Substitutions in a nanobody against a Cytophagales acylphosphatase

The starting design is a 123-residue nanobody that sits against a helix and a neighbouring strand of an acylphosphatase from Cytophagales. Every structure and outcome here is a computed prediction, and binding has not been measured.

Target sequence: MKNLRILVSGKVQGVFFRASARSEAKAQNLVGFAKNLPDGDVLIEAMGEEESLEKFLKWCSRGPIMAQVNSVKTEEIPLSDFTSFDINY

Starting nanobody: EVQLVESGGGLVQAGGSLRLFCAASGFTFSKYAMSWLRQAPGKRREWVALIYNLGVPDYADSVKDRFTISRDNAKNTVSLQMNSLKPEDTAIYFCARNRPFIIGREERAYAYWGQGTQVTVSS

The predicted pose of the binder on its target:
């Protein structure tokens, strides 16, 4: 069980990134959130099993069809009390 | 000191197969995603495949279903099995380690490369 802070940069807002990330996270049994940042990045915290997180990071590196992902930055962070994967505003 | 040493390149006819190897040292191998990139004559270096720490692979569309990346964390090696080779696969192939905390397919995502190994596919 691991928790990652994931910062996705590129043309990633206004392209259904957060909604698509929620769908992918649920498919991988991950909990956490996805949030648009003022600078145009998408911030994600995702918590779950390491192999599921690797699959999720692979998805993040490509994004939904309309996205252009330039980089994915990750940091391991302490476990949290998430119970679902939400879109935060 | 980080070292990446590629091997297994050579001359092969179209439709043939080769297996490339990358021996890694000087860092905690299991903590890093690893990649293969290639550079054809007169072209920019392009990403070929990536393998995450626990073995989740990702491939460029041009090699998907023909190439298989794998890693052995006990032996500190990365392999690239290349099947159904085409003349357009001719290139110098480089093993690369991703920068810490950055996962991407662009050249700037990699901090260290090996010397490369030549793959030549003849028709």
């Amino acid at each position: 069980m691991k928790n990652l802070r994931i910062l996705v940069s590129g043309k990633v807002q206004g392209v259904f990134f957060r909604a698509s990330a929620r769908s992918e996270a649920k498919a991988q049994n991950l909990v956490g959130f996805a949030k648009n940042l003022p600078d145009g990045d998408v911030l994600i915290e995702a918590m779950g099993e390491e192999e599921s997180l690797e699959k999720f990071l692979k998805w993040c590196s490509r994004g939904p069809i309309m996205a252009q992902v330039n980089s994915v930055k990750t940091e391991e962070i302490p476990l949290s009390d998430f119970t679902s994967f939400d879109i935060n505003y | 000191e980080v070292q990446l040493v590629e091997s297994g390149g050579g001359l092969v006819q179209a439709g043939g197969s080769l297996r490339l190897f990358c021996a890694a040292s000087g860092f905690t191998f299991s903590k890093y995603a690893m990649s293969w990139l290639r550079q054809a004559p007169g072209k920019r270096r392009e990403w070929v495949a990536l393998i995450y720490n626990l073995g989740v692979p990702d491939y460029a569309d041009s090699v998907k279903d023909r190439f298989t990346i794998s890693r052995d964390n006990a032996k500190n090696t990365v392999s690239l099995q290349m099947n159904s080779l085409k003349p357009e696969d001719t290139a110098i192939y480089f093993c690369a380690r991703n920068r810490p905390f950055i996962i991407g397919r662009e050249e700037r995502a990699y901090a260290y490369w090996g010397q490369g190994t030549q793959v030549t596919v003849s028709s």

Residues are numbered sequentially along each chain. The nanobody's CDR2 loop covers the helix from target E50 to R62, with binder D58 forming a salt bridge to R62. In CDR3, F101 and I103 pair backbone to backbone with target T74 and V72 in the strand. Each mutant is made from the current lead, initially this design.

1. Q: In CDR2, Y59 hydrogen-bonds to target R62 through its backbone, while R108 in CDR3 has no lasting target contact. What do Y59F and R108N do? A: The mutant ranks about the same and is set aside. F59 keeps the backbone bond, suggesting that the hydroxyl is dispensable. Binder D61 gains a salt bridge to target R62, and binder R105 loses a hydrogen bond to target S61.

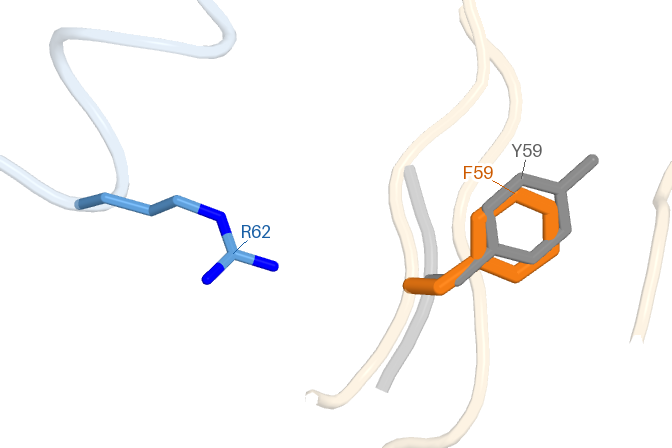
Y59F beside target R62, with the old side chain gray, the new one orange and target residues blue. Each close-up shows one of several predicted models, with close polar atoms joined by dashes; the text counts only contacts that most of the models share.

2. Q: In CDR2, Y52 rests against target E54, L57 and K58, and both it and the backbone of P57 hydrogen-bond to K58. What follows from Y52N and P57I? A: The modelled interface deteriorates. The nanobody cannot be placed reliably, perhaps because it loses the aromatic ring, the proline's rigidity or both.

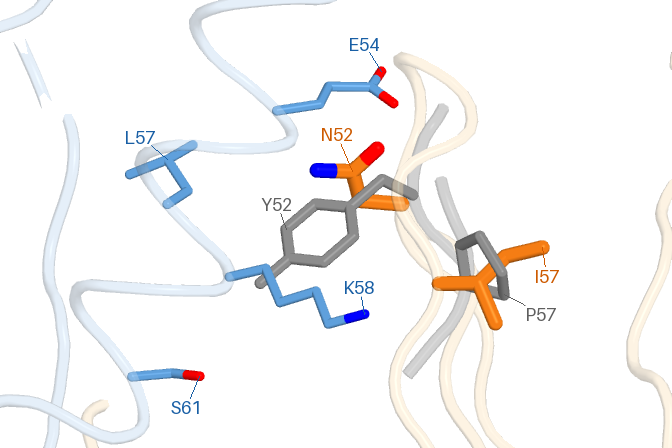
Y52N and P57I laid onto the earlier design's pose, with target E54, L57, K58 and S61.

3. Q: Y52F removes just the hydroxyl from that ring on the helix, and A109H changes a CDR3 residue with no stable target contact. How does the pair fare? A: It ranks better and becomes the current lead. F52 still lies against target E54, L57 and K58, without the bond to the K58 backbone, and H109 hydrogen-bonds to the backbone of target N70. Either the less polar ring or the new bond could be responsible.

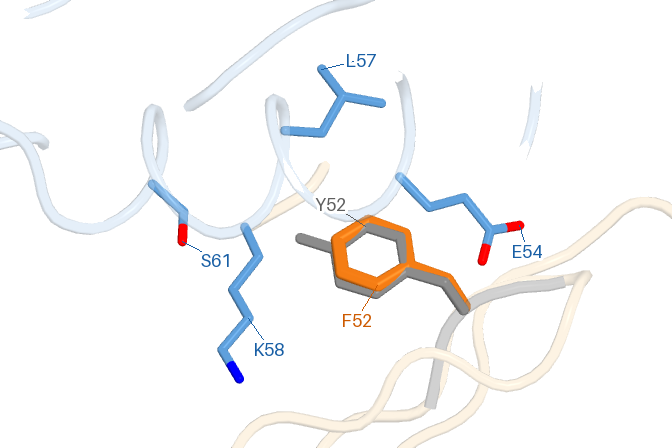
Y52F with target E54, L57, K58 and S61.

4. Q: G55 in CDR2 grazes target E54, and F101 in CDR3 shares a backbone bond with target T74. What happens with G55S and F101L? A: The mutant ranks far worse, and its placement is uncertain. The CDR2 turn may need glycine's flexibility, or leucine may suit position 101 poorly.

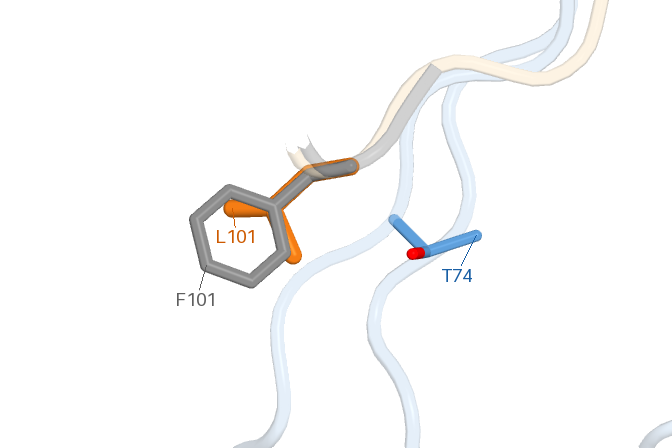
F101L with target T74.

5. Q: In CDR2, L54 contacts target E50, E51 and E54, and V56 contacts target E54 and K55. What is the effect of L54V and V56W? A: They are predicted to diminish binding sharply, and no dependable arrangement emerges. Valine may lack leucine's reach, or tryptophan may be too bulky beside the helix.

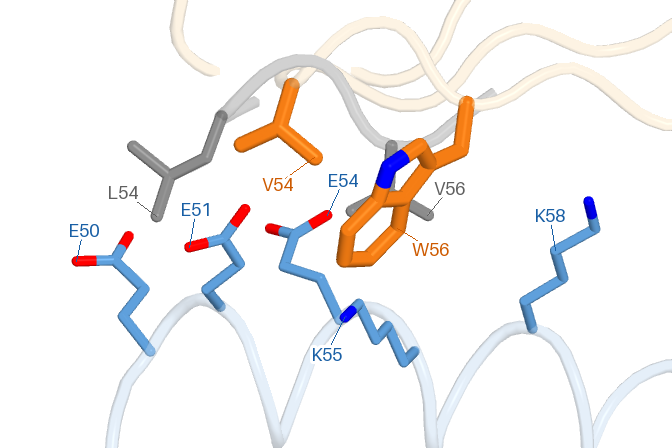
L54V and V56W with target E50, E51, E54, K55 and K58.

6. Q: A33 in CDR1 makes no regular target contact, whereas F101 pairs with the backbone of target T74. What about A33I with F101G? A: The modelled interface improves, and both substitutions are carried forward. I33 stays off the target, while G101 keeps the pairing and adds a hydrogen bond to T74. Binder I103 gains contact with target V72, although R105 no longer leans on target R62 and H109 loses its bond to target N70. Glycine may let the loop settle against the strand, but I33 could also contribute.

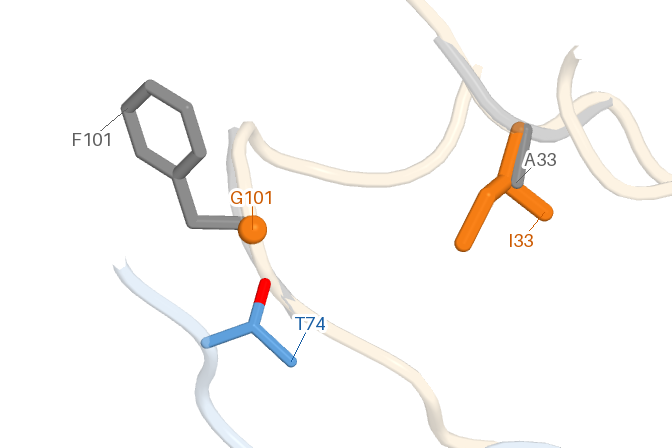
F101G and A33I, with target T74.

7. Q: The backbone of N53 in CDR2 bonds to target E54, and I103 in CDR3 nestles against target L57 and V72. How do N53P and I103V compare? A: This mutant is superior by the score and takes over as the current lead. P53 only brushes E54, V103 retains the isoleucine's contacts, and binder H109 loses contact with target S71. The contacts do not explain the gain, though proline might stiffen CDR2 in a useful shape.

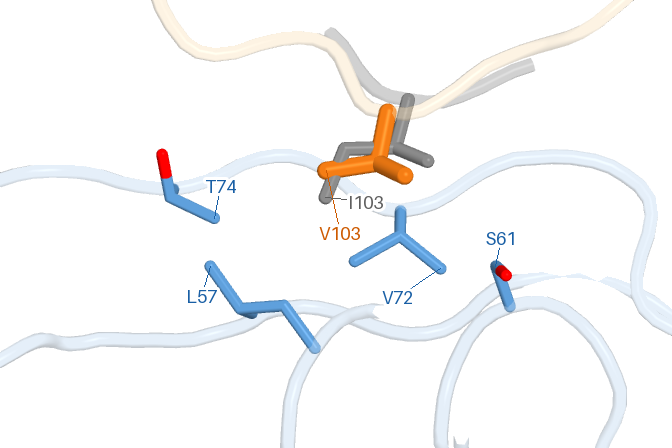
I103V with target L57, S61, V72 and T74.

8. Q: N98 in CDR3 has no consistent contact with the target. Does N98A matter? A: It is predicted to boost binding and joins the current lead. A98 does not engage the target either, so the effect is presumably indirect, perhaps through the shape of the loop.

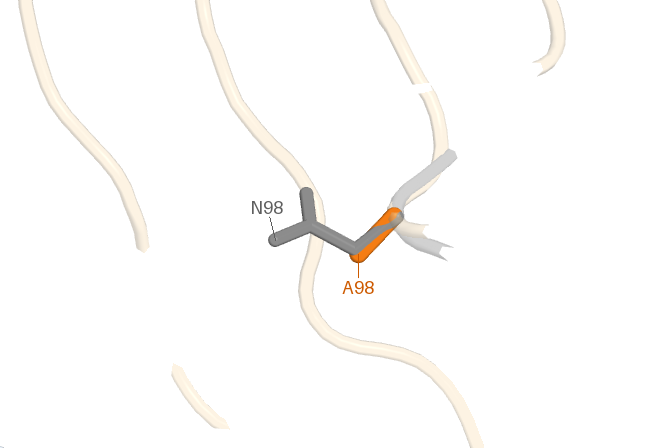
N98A, with no target residue near enough to draw.

9. Q: In CDR2, V56 touches target E54 and K55, while D58 lies against target K58 and pairs with the charge of R62. What comes of V56L and D58S? A: The modelled interface deteriorates greatly. L56 additionally reaches K58, and S58 still touches it but lacks the salt bridge. That loss is a plausible cause, despite a new bridge from binder D61 to target R62 and added contact between binder R105 and target S61.

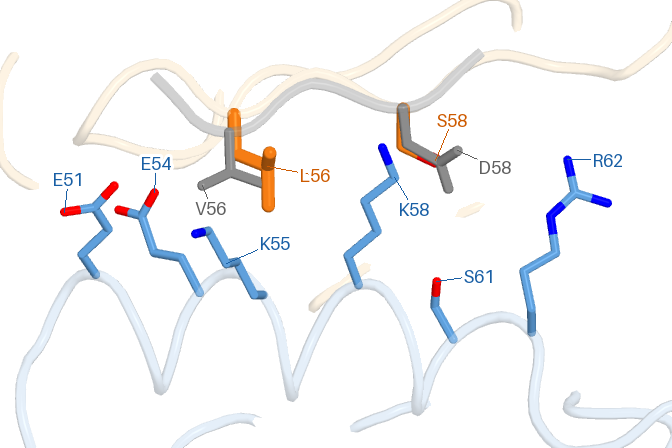
V56L and D58S with target E54, K55, K58 and R62.

10. Q: In the current lead, R108 of CDR3 hydrogen-bonds to the backbone of target N70. What does R108H change? A: The ranking hardly moves, so the current lead stands. H108 has no persistent target contact, which suggests that the arginine's bond contributes little.

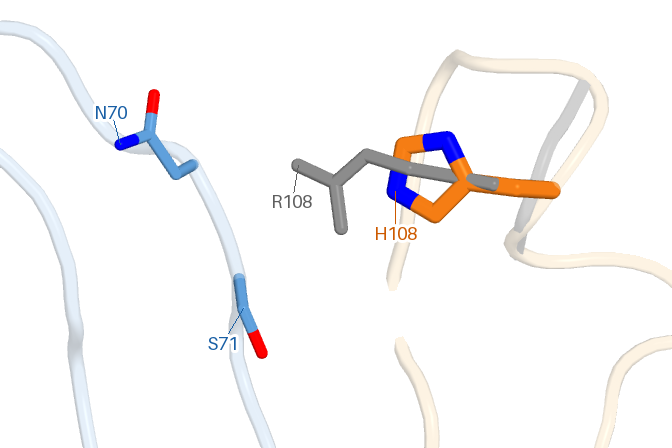
R108H with target N70 and S71.

11. Q: Y59 meets target R62 through its backbone. How does Y59R fare? A: Predicted binding is essentially unchanged, and tyrosine stays. R59 makes the same bond, probably because it does not depend on the side chain, and binder D61 gains a salt bridge to R62.

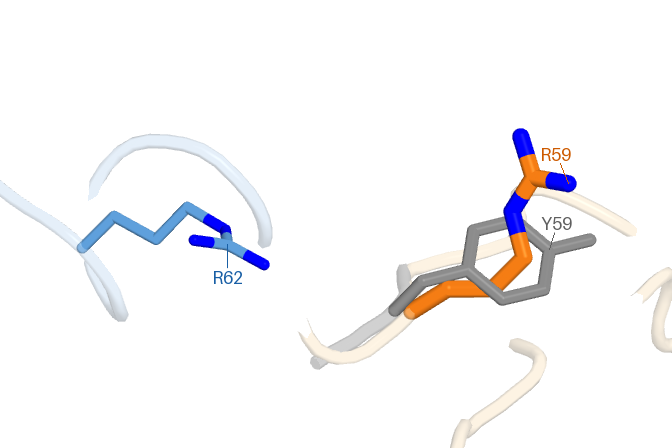
Y59R with target R62.

12. Q: R105 in CDR3 bonds to the backbone of target S61 and lies against target R62, a like charge. What does R105K do? A: It ranks about level with the current lead and is not kept. K105 hydrogen-bonds to S61 and remains near R62 without resting on it. Both side chains are positive, so the electrostatic balance is probably similar.

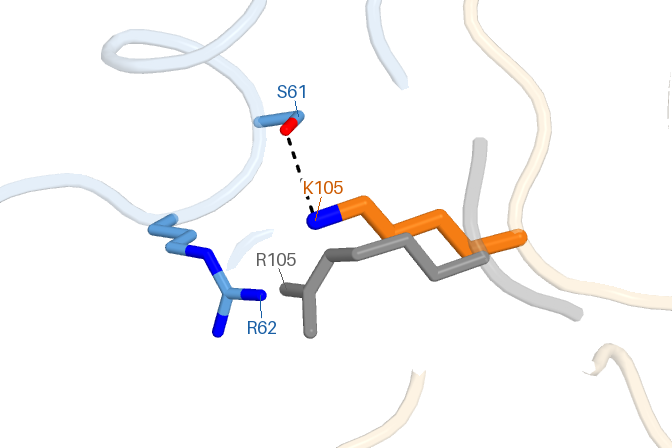
R105K with target S61 and R62.

13. Q: F52 covers target E54, L57 and K58, and the Y59 backbone bonds to target R62. What results from F52L and Y59F? A: The mutant is inferior by the score. L52 loses K58, which binder V56 now touches, while F59 keeps its bond. Given the earlier tolerance at position 59, F52L is the likelier cause.

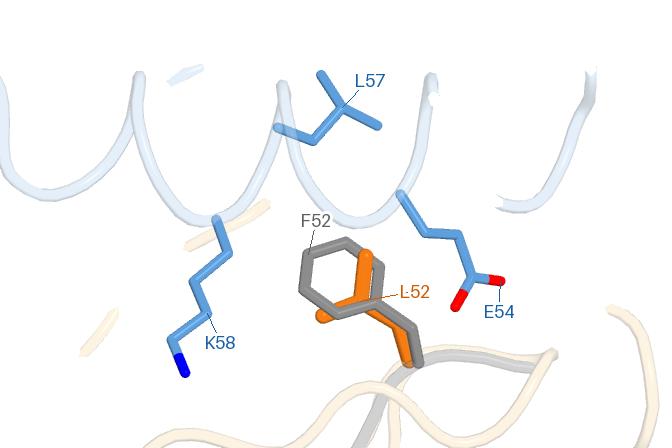
F52L with target E54, L57 and K58.

14. Q: D58 forms the salt bridge to target R62, and R108 bonds to target N70. What happens with D58R and R108L? A: The pair ranks far worse, leaving no trustworthy placement. Since R108H was tolerated, suspicion falls on the positive charge at binder position 58, which would be expected to repel target K58 and R62.

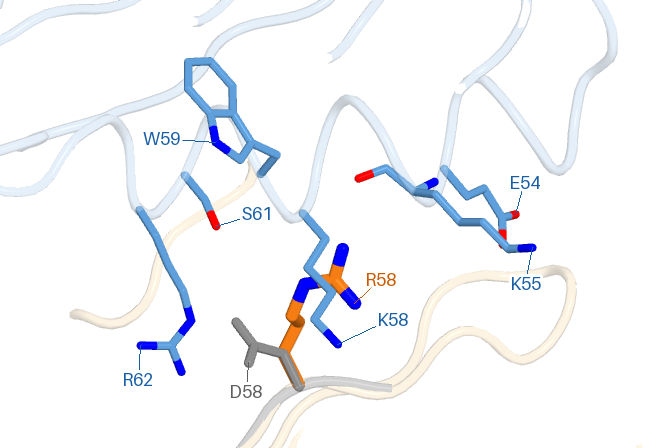
D58R laid onto the earlier design's pose, with target residues including K58, S61 and R62.

15. Q: With D58 bridging to target R62 and G101 bonded to target T74, what do D58Q and G101Q bring? A: They are predicted to diminish binding substantially. Q58 hydrogen-bonds to target K58 and S61 but makes no salt bridge, while Q101 keeps the backbone pairing and touches T74 without glycine's additional bond. Binder V56 gains contact with target K58 and D61 bridges to target R62, but I102 and H109 lose their links to target K73 and N70. The missing charge, a displaced CDR3 or both may be to blame.

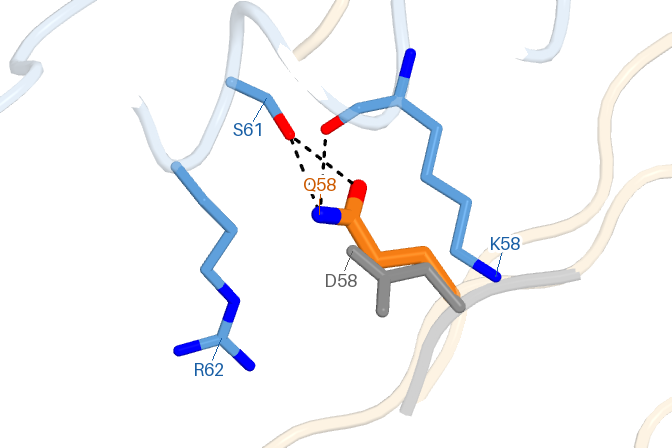
D58Q with target K58, S61 and R62.

16. Q: F52 spans target E54, L57 and K58. What does F52L do alone? A: It ranks worse. L52 reaches only E54 and L57, and binder V56 picks up K58 without making up the difference. The broad aromatic ring probably covers this patch more fully than leucine can.

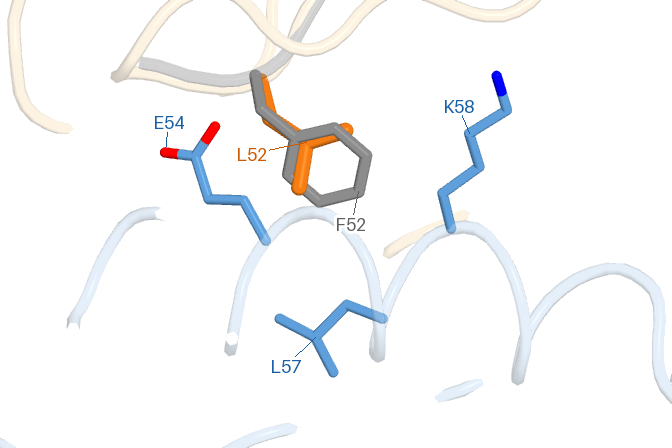
F52L beside target E54, L57 and K58.

The best design overall is mutant 8, which carries A33I, Y52F, N53P, N98A, F101G, I103V and A109H. It ranks far better than the start, and its interface is predicted with confidence.

Final nanobody: EVQLVESGGGLVQAGGSLRLFCAASGFTFSKYIMSWLRQAPGKRREWVALIFPLGVPDYADSVKDRFTISRDNAKNTVSLQMNSLKPEDTAIYFCARARPGIVGREERHYAYWGQGTQVTVSS

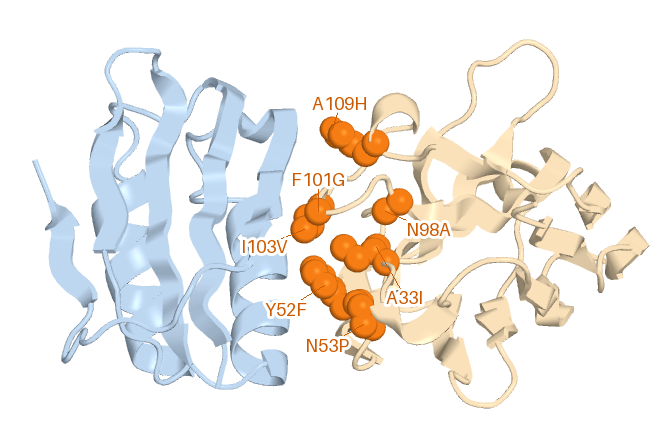
The final complex, with the target pale blue, the binder pale orange and side chains that differ from the start as orange spheres.

Along the target helix, the predictions favor an aromatic ring at binder position 52, against target E54, L57 and K58, and aspartate at binder position 58, opposite target R62. Every mutant lacking that aspartate ranks far worse, although each carries another substitution. Binder L54 and V56 add moderately sized hydrophobic side chains beside the helix.

Along the strand, the predictions favor backbone pairing from binder G101 and V103 to target T74 and V72, with the valine also against target L57. Alanine is favored over asparagine at binder position 98, the only gain traced to a single substitution. Binder positions 59, 105 and 108 appear more tolerant. The predictions argue against losing the ring at 52 and removing or reversing the charge at 58, and, less certainly, against added bulk at 55, 56 or 101.